The surface covered by the nanobody lay at the C-terminal end of its target, an Arm DNA-binding domain-containing protein from Sphingomonadaceae. It ran along one face of a helix, through a largely hydrophobic loop and into a short, basic strand. All structures and outcomes below were computed by prediction, and real binding may differ.

Target sequence: MLGIVGNLSATTLRGPLAKGRYHDGDGLFLSVTSKGARSWICRVQKNGRRRDIGIDSAKKITLSQARQRAAEIRTLVEAGIDPVLHRKRA

Starting nanobody: QVQLQESGGGLVQPGGSLRLSCAASGSISIPDFMGWYRQPPGKQREWVATISSNLYEYYADSVKGRFAISRDNAKNTVYLQMNDLKPEDTAVYYCNAILNGRHSWGQGTQVTVSS

Computed backbone of the complex, before any changes:
Amino acid sequence: MLGIVGNLSATTLRGPLAKGRYHDGDGLFLSVTSKGARSWICRVQKNGRRRDIGIDSAKKITLSQARQRAAEIRTLVEAGIDPVLHRKRA
Amino acid sequence: QVQLQESGGGLVQPGGSLRLSCAASGSISIPDFMGWYRQPPGKQREWVATISSNLYEYYADSVKGRFAISRDNAKNTVYLQMNDLKPEDTAVYYCNAILNGRHSWGQGTQVTVSS
């Protein structure tokens, strides 16, 4: 398990959240819509360009899993690889 | 130090298919990422596809829907199934592995798509 520490906690995420963006650090944030849908997003920069990379619904993955995925996305970006996921095999 | 051995390149007509393979050796751990880059004639090396040890797949836009990357962790081998090949896919294809932040590269295999 990666020892990634951020600003969000599981306790905060179990409670209600207004529409907005809730930042964990290192580009990871939770996006909450007006209808209450929650999605993990990783913001990266490459060559001065900012990109928001969707990770998954917060119904499907935990904060810990989102942090792991964000770290992988950052590794791919540093390697010059497009971090947009196309498929995960079972 | 990861060593990479590619195979499967060749000459094929437009619309045809090829399957590239790359076996990794020289390390106890499987690479965190394995993938393929290519260098077309007269151009810079460009990224094609990457697959993580957890089987997450990533593709360059130019090959999405035509190429499929896969990985057998038990054999420490990555594959690239290339379908609907076009003349612009002509390049030397290089296997890449990333382990603990370090990149390893194969020697390359030629793929030529020509009438």

Residues are numbered sequentially along each chain, without an antibody numbering scheme. In the starting model, the binder's Phe33 in CDR1 rested on the target helix, while framework Trp47 and CDR2 Thr50 met the target loop at Ile81. The rest of the CDR2 contact surface followed the loop and strand, pairing backbone to backbone with the target's His86, Arg87 and Arg89. Each candidate was made from the best design so far, called the current lead, and compared with it. Substituted residues always belong to the binder.

## Candidate 1: position 103

His103→Trp, in CDR3, was predicted to bind far more weakly than the starting design. The histidine had only grazed the target's Ala79, and with tryptophan the complex could not be modelled reliably. The larger indole may have been hard to accommodate at this edge of the interface. The starting design remained the lead.

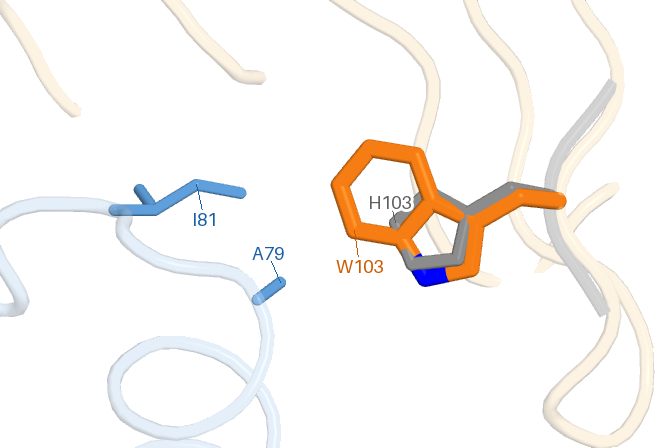
His103→Trp overlaid on the starting pose near Ala79 and Ile81, with the old side chain gray, the new one orange and target residues blue. Only one of the repeated predictions is pictured each time, with dashes for its possible hydrogen bonds; the discussion ignores those that don't recur across predictions.

## Candidate 2: positions 50, 54 and 58

With Thr50→Tyr, Asn54→Glu and Tyr58→Arg in CDR2, the nanobody was expected to be a much weaker binder. Thr50 had touched the target's Ile81, and Asn54 had brushed Glu72 and Lys88. Tyr58 had hydrogen-bonded to the target's Arg69 and nestled against Leu76, Pro83, Val84 and Leu85. Arginine seemed ill suited to that hydrophobic patch, but no dependable pose emerged and the three effects could not be separated. The set was discarded.

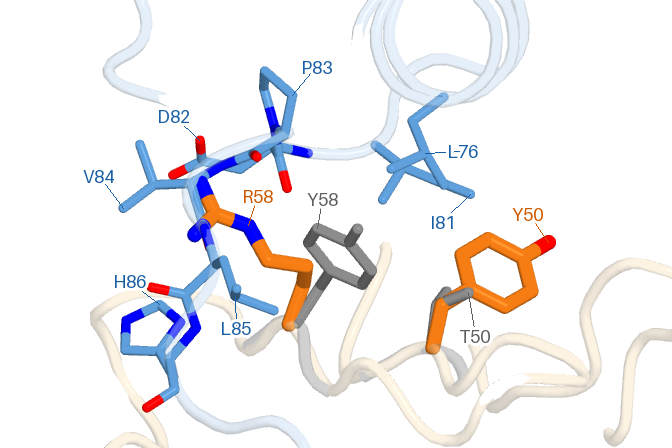
Tyr58→Arg and Thr50→Tyr overlaid on the starting pose beside target Leu76 and Ile81 to His86.

## Candidate 3: positions 33, 55 and 57

Phe33→Ser, Leu55→Ala and Glu57→Tyr together were predicted to bind far more weakly, and were dropped. Phe33 had covered the target's Glu72, Thr75 and Leu76. Leu55 and Glu57 had provided the backbone pairing with the strand, and Glu57 a salt bridge to the target's Arg89. Losing the ring, the negative charge or both could explain why the placement became uncertain.

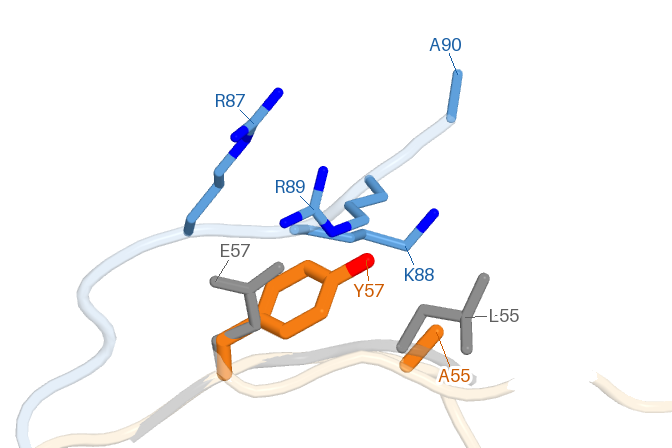
Glu57→Tyr and Leu55→Ala overlaid on the starting pose along target Arg87 to Ala90.

## Candidate 4: position 59

Tyr59→Leu, in CDR2, was predicted to bind more tightly and became the current lead. Leucine lay against the target's His86, as tyrosine had, so this contact did not require an aromatic ring. Elsewhere, the binder's Ile98 gained a contact with the target's Thr75. A small shift in seating may have helped, although the local contacts did not explain the gain.

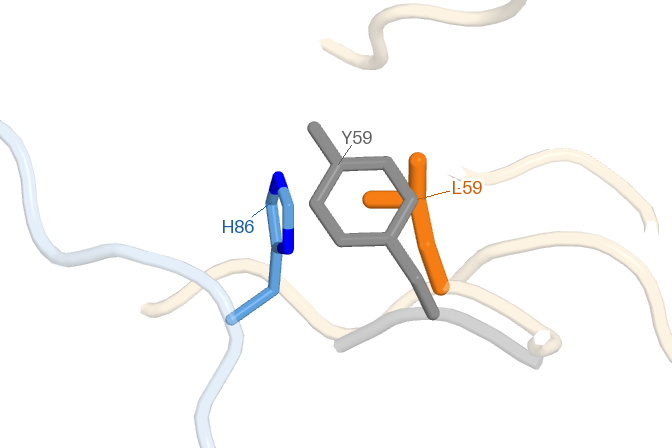
Tyr59→Leu beside target His86.

## Candidate 5: position 58

A much weaker binder was expected from Tyr58→Phe, which was rejected. The substitution removed only the hydroxyl, yet the model no longer settled on a trustworthy pose. Phenylalanine could in principle still cover the hydrophobic patch, so the result pointed to the hydrogen bond with the target's Arg69 as an important anchor.

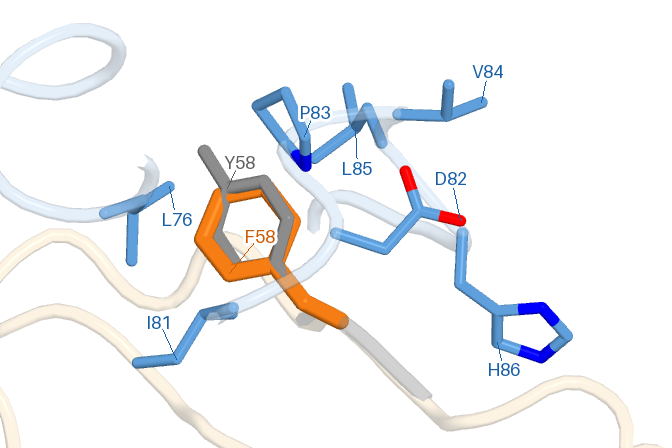
Tyr58→Phe overlaid on the lead's pose near target Leu76 and Ile81 to His86.

## Candidate 6: position 98

Ile98→Ser, in CDR3, was predicted to bind far more weakly and was not kept. Isoleucine had leaned on the target's Thr75, whereas the serine variant had no credible placement. A short polar side chain may have offered too little nonpolar surface to the helix, or too little support to CDR3 itself.

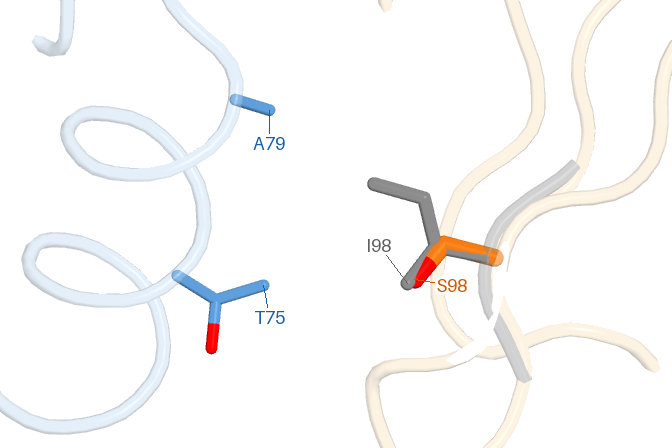
Ile98→Ser overlaid on the lead's pose near target Thr75 and Ala79.

## Candidate 7: position 56

Tyr56→Phe, in CDR2, left predicted binding essentially unchanged, and the lead kept its tyrosine. Both rings sat against the target's Arg69, Leu85 and Lys88. Arginine and lysine have long aliphatic stems on which a ring can rest, and here, unlike at position 58, the hydroxyl appeared dispensable.

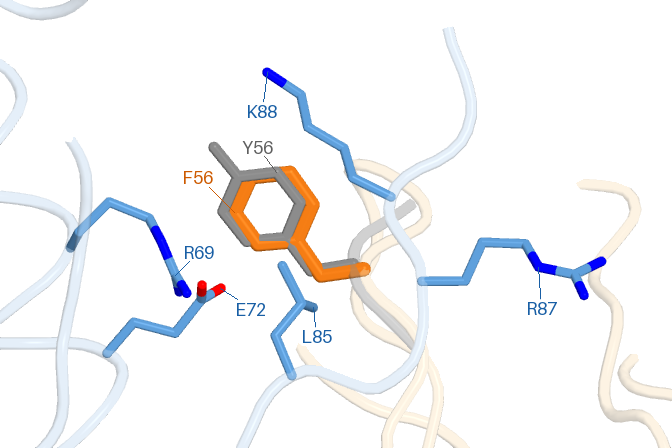
Tyr56→Phe among target Arg69, Leu85 and Lys88.

## Candidate 8: position 33

The candidate carrying Phe33→Glu was expected to be a far weaker binder and was set aside. No reliable arrangement replaced the ring's contacts with the target's Glu72, Thr75 and Leu76. A carboxylate here would probably face both repulsion from Glu72 and the cost of shedding water beside Leu76.

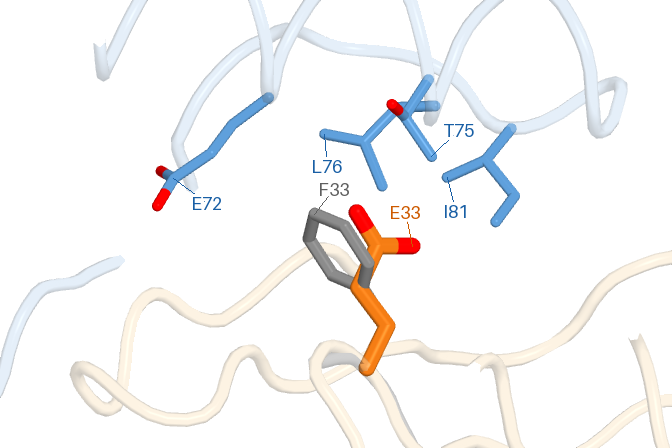
Phe33→Glu overlaid on the lead's pose near target Glu72, Thr75 and Leu76.

## Candidate 9: position 56

Tyr56→Asp was predicted to bind much more weakly, leaving the lead unchanged. An acid might have seemed a natural partner for the target's Arg69 and Lys88, but the resulting pose was unreliable. Complementary charge apparently could not replace a broad ring lying across those residues and Leu85.

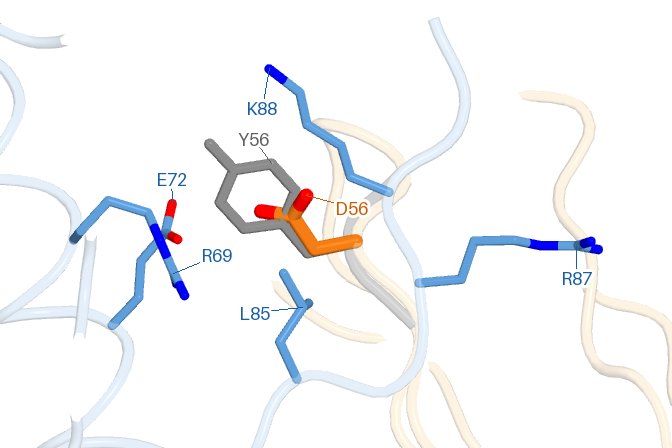
Tyr56→Asp overlaid on the lead's pose near target Arg69, Leu85 and Lys88.

## Candidate 10: position 59

With Leu59→Ser, the design was expected to be a far weaker binder, so leucine stayed. The serine variant could not be placed with confidence. Since tyrosine and leucine had both reached the target's His86, serine was probably too small and polar to cover it.

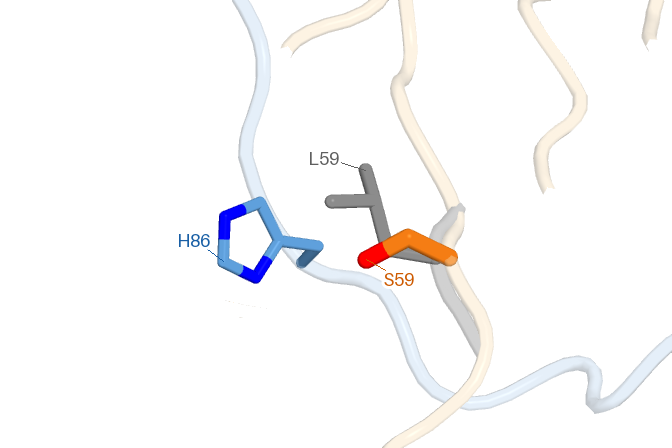
Leu59→Ser overlaid on the lead's pose beside target His86.

## Candidate 11: position 56

Tyr56→Gly was predicted to bind far more weakly and was discarded. Glycine left no side chain to meet the target's Arg69, Leu85 and Lys88, and the binding mode became uncertain. Added backbone flexibility may have contributed, but together with the phenylalanine and aspartate variants, this suggested a need for the ring.

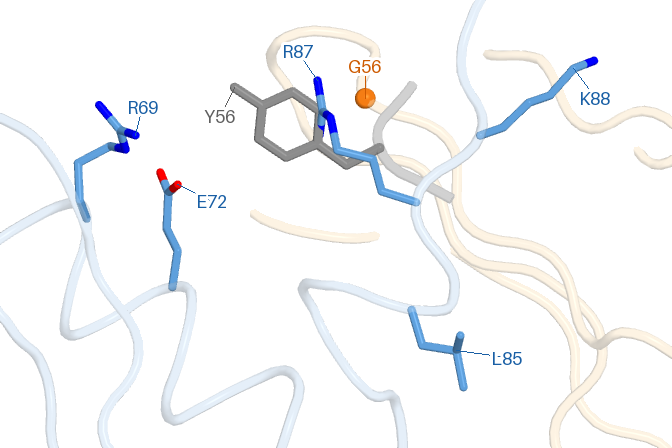
Tyr56→Gly near target Arg69, Leu85 and Lys88.

## Candidate 12: positions 33, 56 and 57

Combining Phe33→Glu, Tyr56→Pro and Glu57→Val gave what was expected to be a much weaker binder, and the lead stood. The set removed two contacting rings and the acid that, in the lead, formed salt bridges with the target's Arg87 and Arg89. No convincing pose was found. Phe33→Glu had been very damaging alone, so little could be inferred about the other two substitutions.

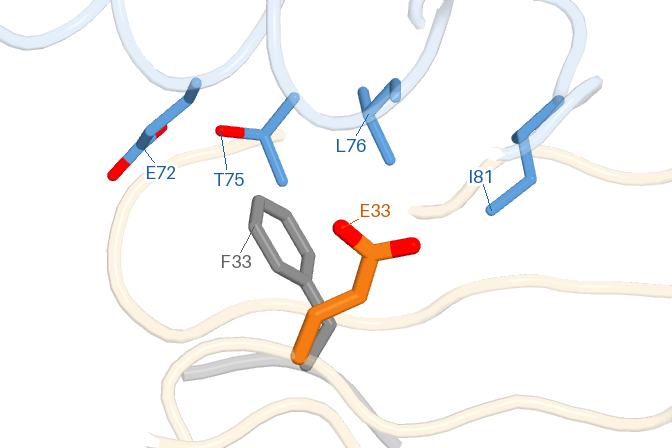
Phe33→Glu overlaid on the lead's pose near target Glu72, Thr75, Leu76 and Ile81.

## Candidate 13: positions 55 and 58

Leu55→Val with Tyr58→Met was predicted to bind far more weakly and was not retained. Leu55 had bonded to the target's Arg89 through its backbone, which valine could in principle also do. Methionine, however, could not reproduce the tyrosine's hydrogen bond to the target's Arg69. That loss plausibly accounted for the unsettled pose, although neither substitution was tested alone.

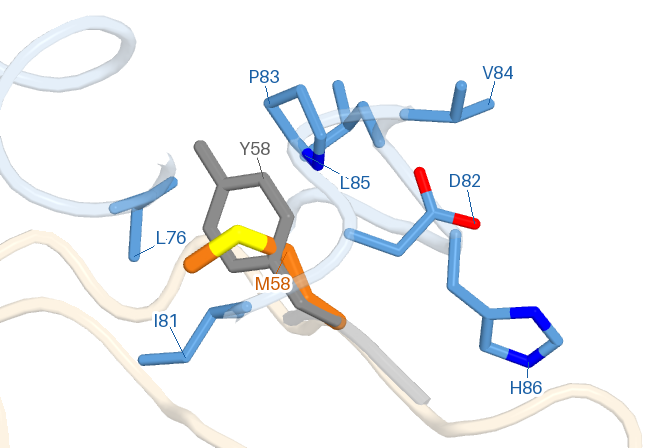
Tyr58→Met overlaid on the lead's pose near target Leu76 and Ile81 to His86.

## Candidate 14: positions 54 and 101

Asn54→Tyr and Gly101→His together were expected to give a stronger binder, which became the current lead. Asn54 had made only glancing contacts, whereas tyrosine rested against the target's Gln68. In CDR3, Gly101 had no steady partner, while histidine lay on the target's Thr75 and hydrogen-bonded to Glu78.

Wider coverage of the helix seemed to outweigh two losses: the hydrogen bond from the binder's Tyr37 to the target's Ala79 backbone, and the contact between Ile98 and Thr75. The benefit could not be assigned to either substitution alone.

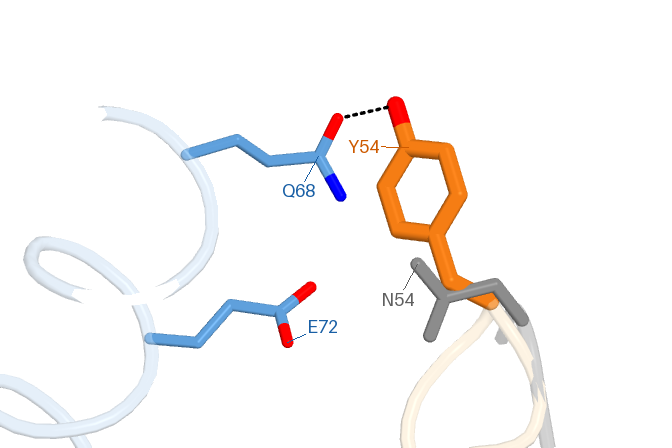
Asn54→Tyr beside target Gln68 and Glu72.

## Candidate 15: positions 31, 53 and 99

Pro31→Leu, Ser53→Lys and Leu99→Gln, one in each CDR, were together predicted to bind more tightly, and all passed into the current lead. Positions 31 and 99 had no steady target contact before or after. Lys53 just reached the target's Glu72, which serine had not, and the binder's Tyr54 now also lay against that glutamate. Charge complementarity or altered loop shape may have helped, but the contacts explained little of the improvement.

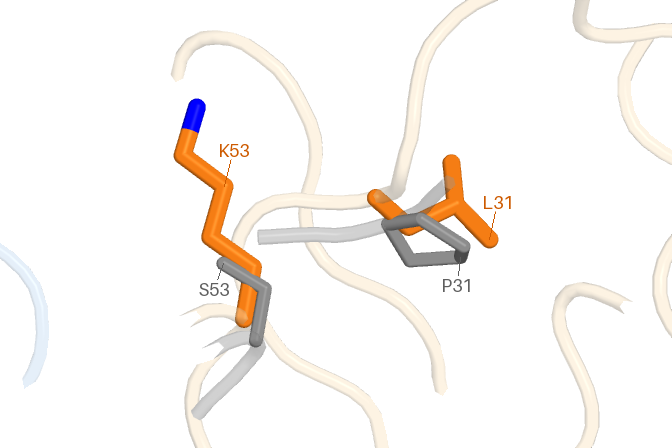
Ser53→Lys and Pro31→Leu, with no target residue close enough to be drawn.

## Candidate 16: position 103

His103→Val was expected to bind about as well as the current lead and was not adopted. The faint contact with the target's Ala79 disappeared at no evident cost. This suggested that tryptophan had earlier been harmful through its bulk, rather than through the loss of histidine.

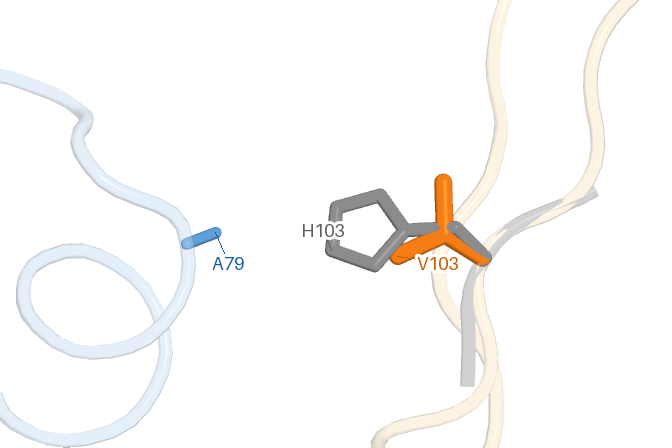
His103→Val near target Ala79.

## Candidate 17: position 52

Ser52→Leu, in CDR2, was predicted to bind far more weakly, so serine was kept. Its hydroxyl had hydrogen-bonded to the target's Glu72, whereas leucine merely pressed against that residue. The binder's His101 also lost its contact with the target's Thr75. The larger, nonpolar side chain probably deprived the carboxylate of a partner and disturbed the fit along the helix.

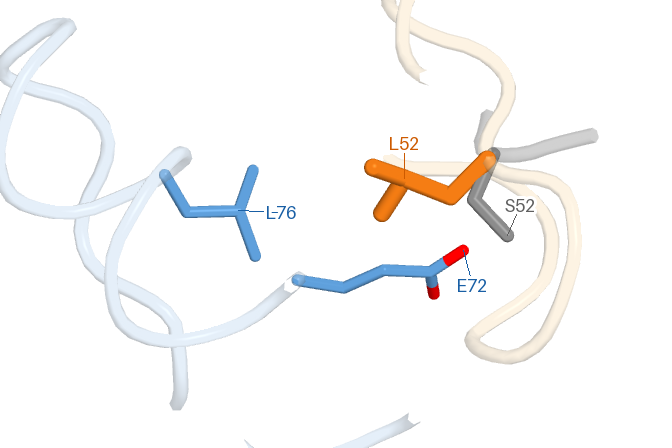
Ser52→Leu beside target Glu72 and Leu76.

## Candidate 18: positions 54, 56 and 98

A far weaker binder was expected from Tyr54→Arg, Tyr56→His and Ile98→Leu, and the lead was unchanged. Tyr54 had hydrogen-bonded to the target's Gln68 and covered Gln68 and Glu72. Tyr56 had spanned the target's Arg69, Leu85 and Lys88, while Ile98 by then only skimmed Thr75, Ala79 and Ile81. Replacing both tyrosines may have undone the fit, but the pose was too uncertain to apportion the loss.

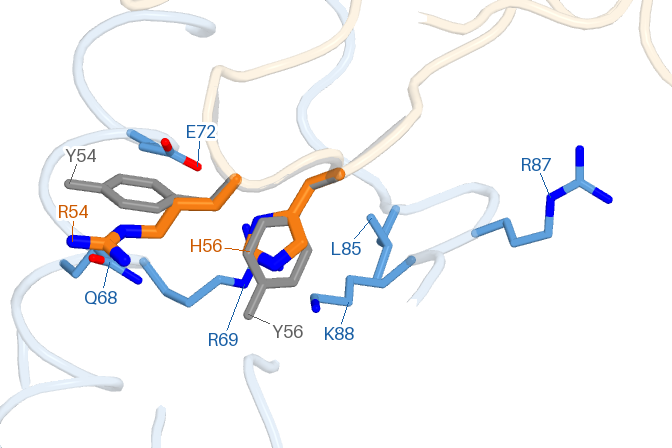
Tyr56→His and Tyr54→Arg overlaid on the lead's pose near target Gln68, Arg69, Glu72, Leu85 and Lys88.

## The resulting design

Candidate 15 was the best overall. It carried Pro31→Leu, Ser53→Lys, Asn54→Tyr, Tyr59→Leu, Leu99→Gln and Gly101→His. Its interface was modelled with confidence, and it was predicted to bind far more tightly than the starting nanobody.

Final sequence: QVQLQESGGGLVQPGGSLRLSCAASGSISILDFMGWYRQPPGKQREWVATISKYLYEYLADSVKGRFAISRDNAKNTVYLQMNDLKPEDTAVYYCNAIQNHRHSWGQGTQVTVSS

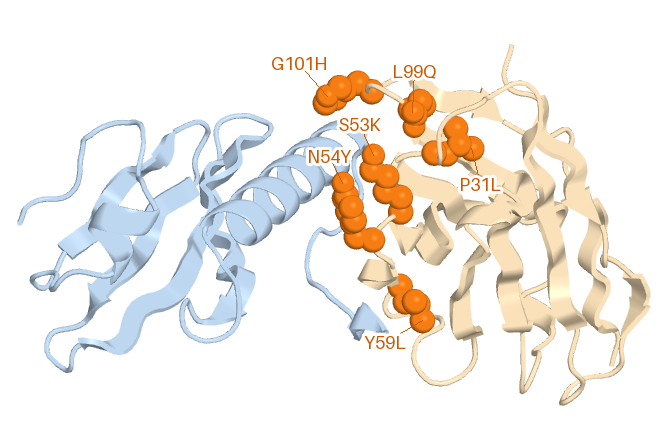
The whole final complex, with the target pale blue, the binder pale orange and side chains that differ from the start as orange spheres.

## Preferences of the target surface

The predictions favored an interface carried mainly by CDR2. Binder position 58 called for tyrosine, with its ring on the target's hydrophobic patch and its hydroxyl bonded to Arg69. Position 56 accepted tyrosine or phenylalanine, position 52 suited a small hydrogen-bond donor facing Glu72, and position 59 did best with leucine against His86. Glu57 complemented the basic strand through backbone pairing and salt bridges, though it was never changed alone.

Along the target helix, the models favored the binder's Phe33 and, as a pair, Tyr54 and His101. They also preferred isoleucine to serine at position 98, despite its slight final contact. Trp47 and Thr50 covered the target's Ile81, but their individual importance was untested.

The predictions argued against acids in place of the rings at 33 and 56, glycine at 56, serine at 59, leucine at 52, tryptophan at 103 and loss of the hydroxyl at 58. Overall, they favored keeping the central rings and hydrogen bonds while extending contact along the helix.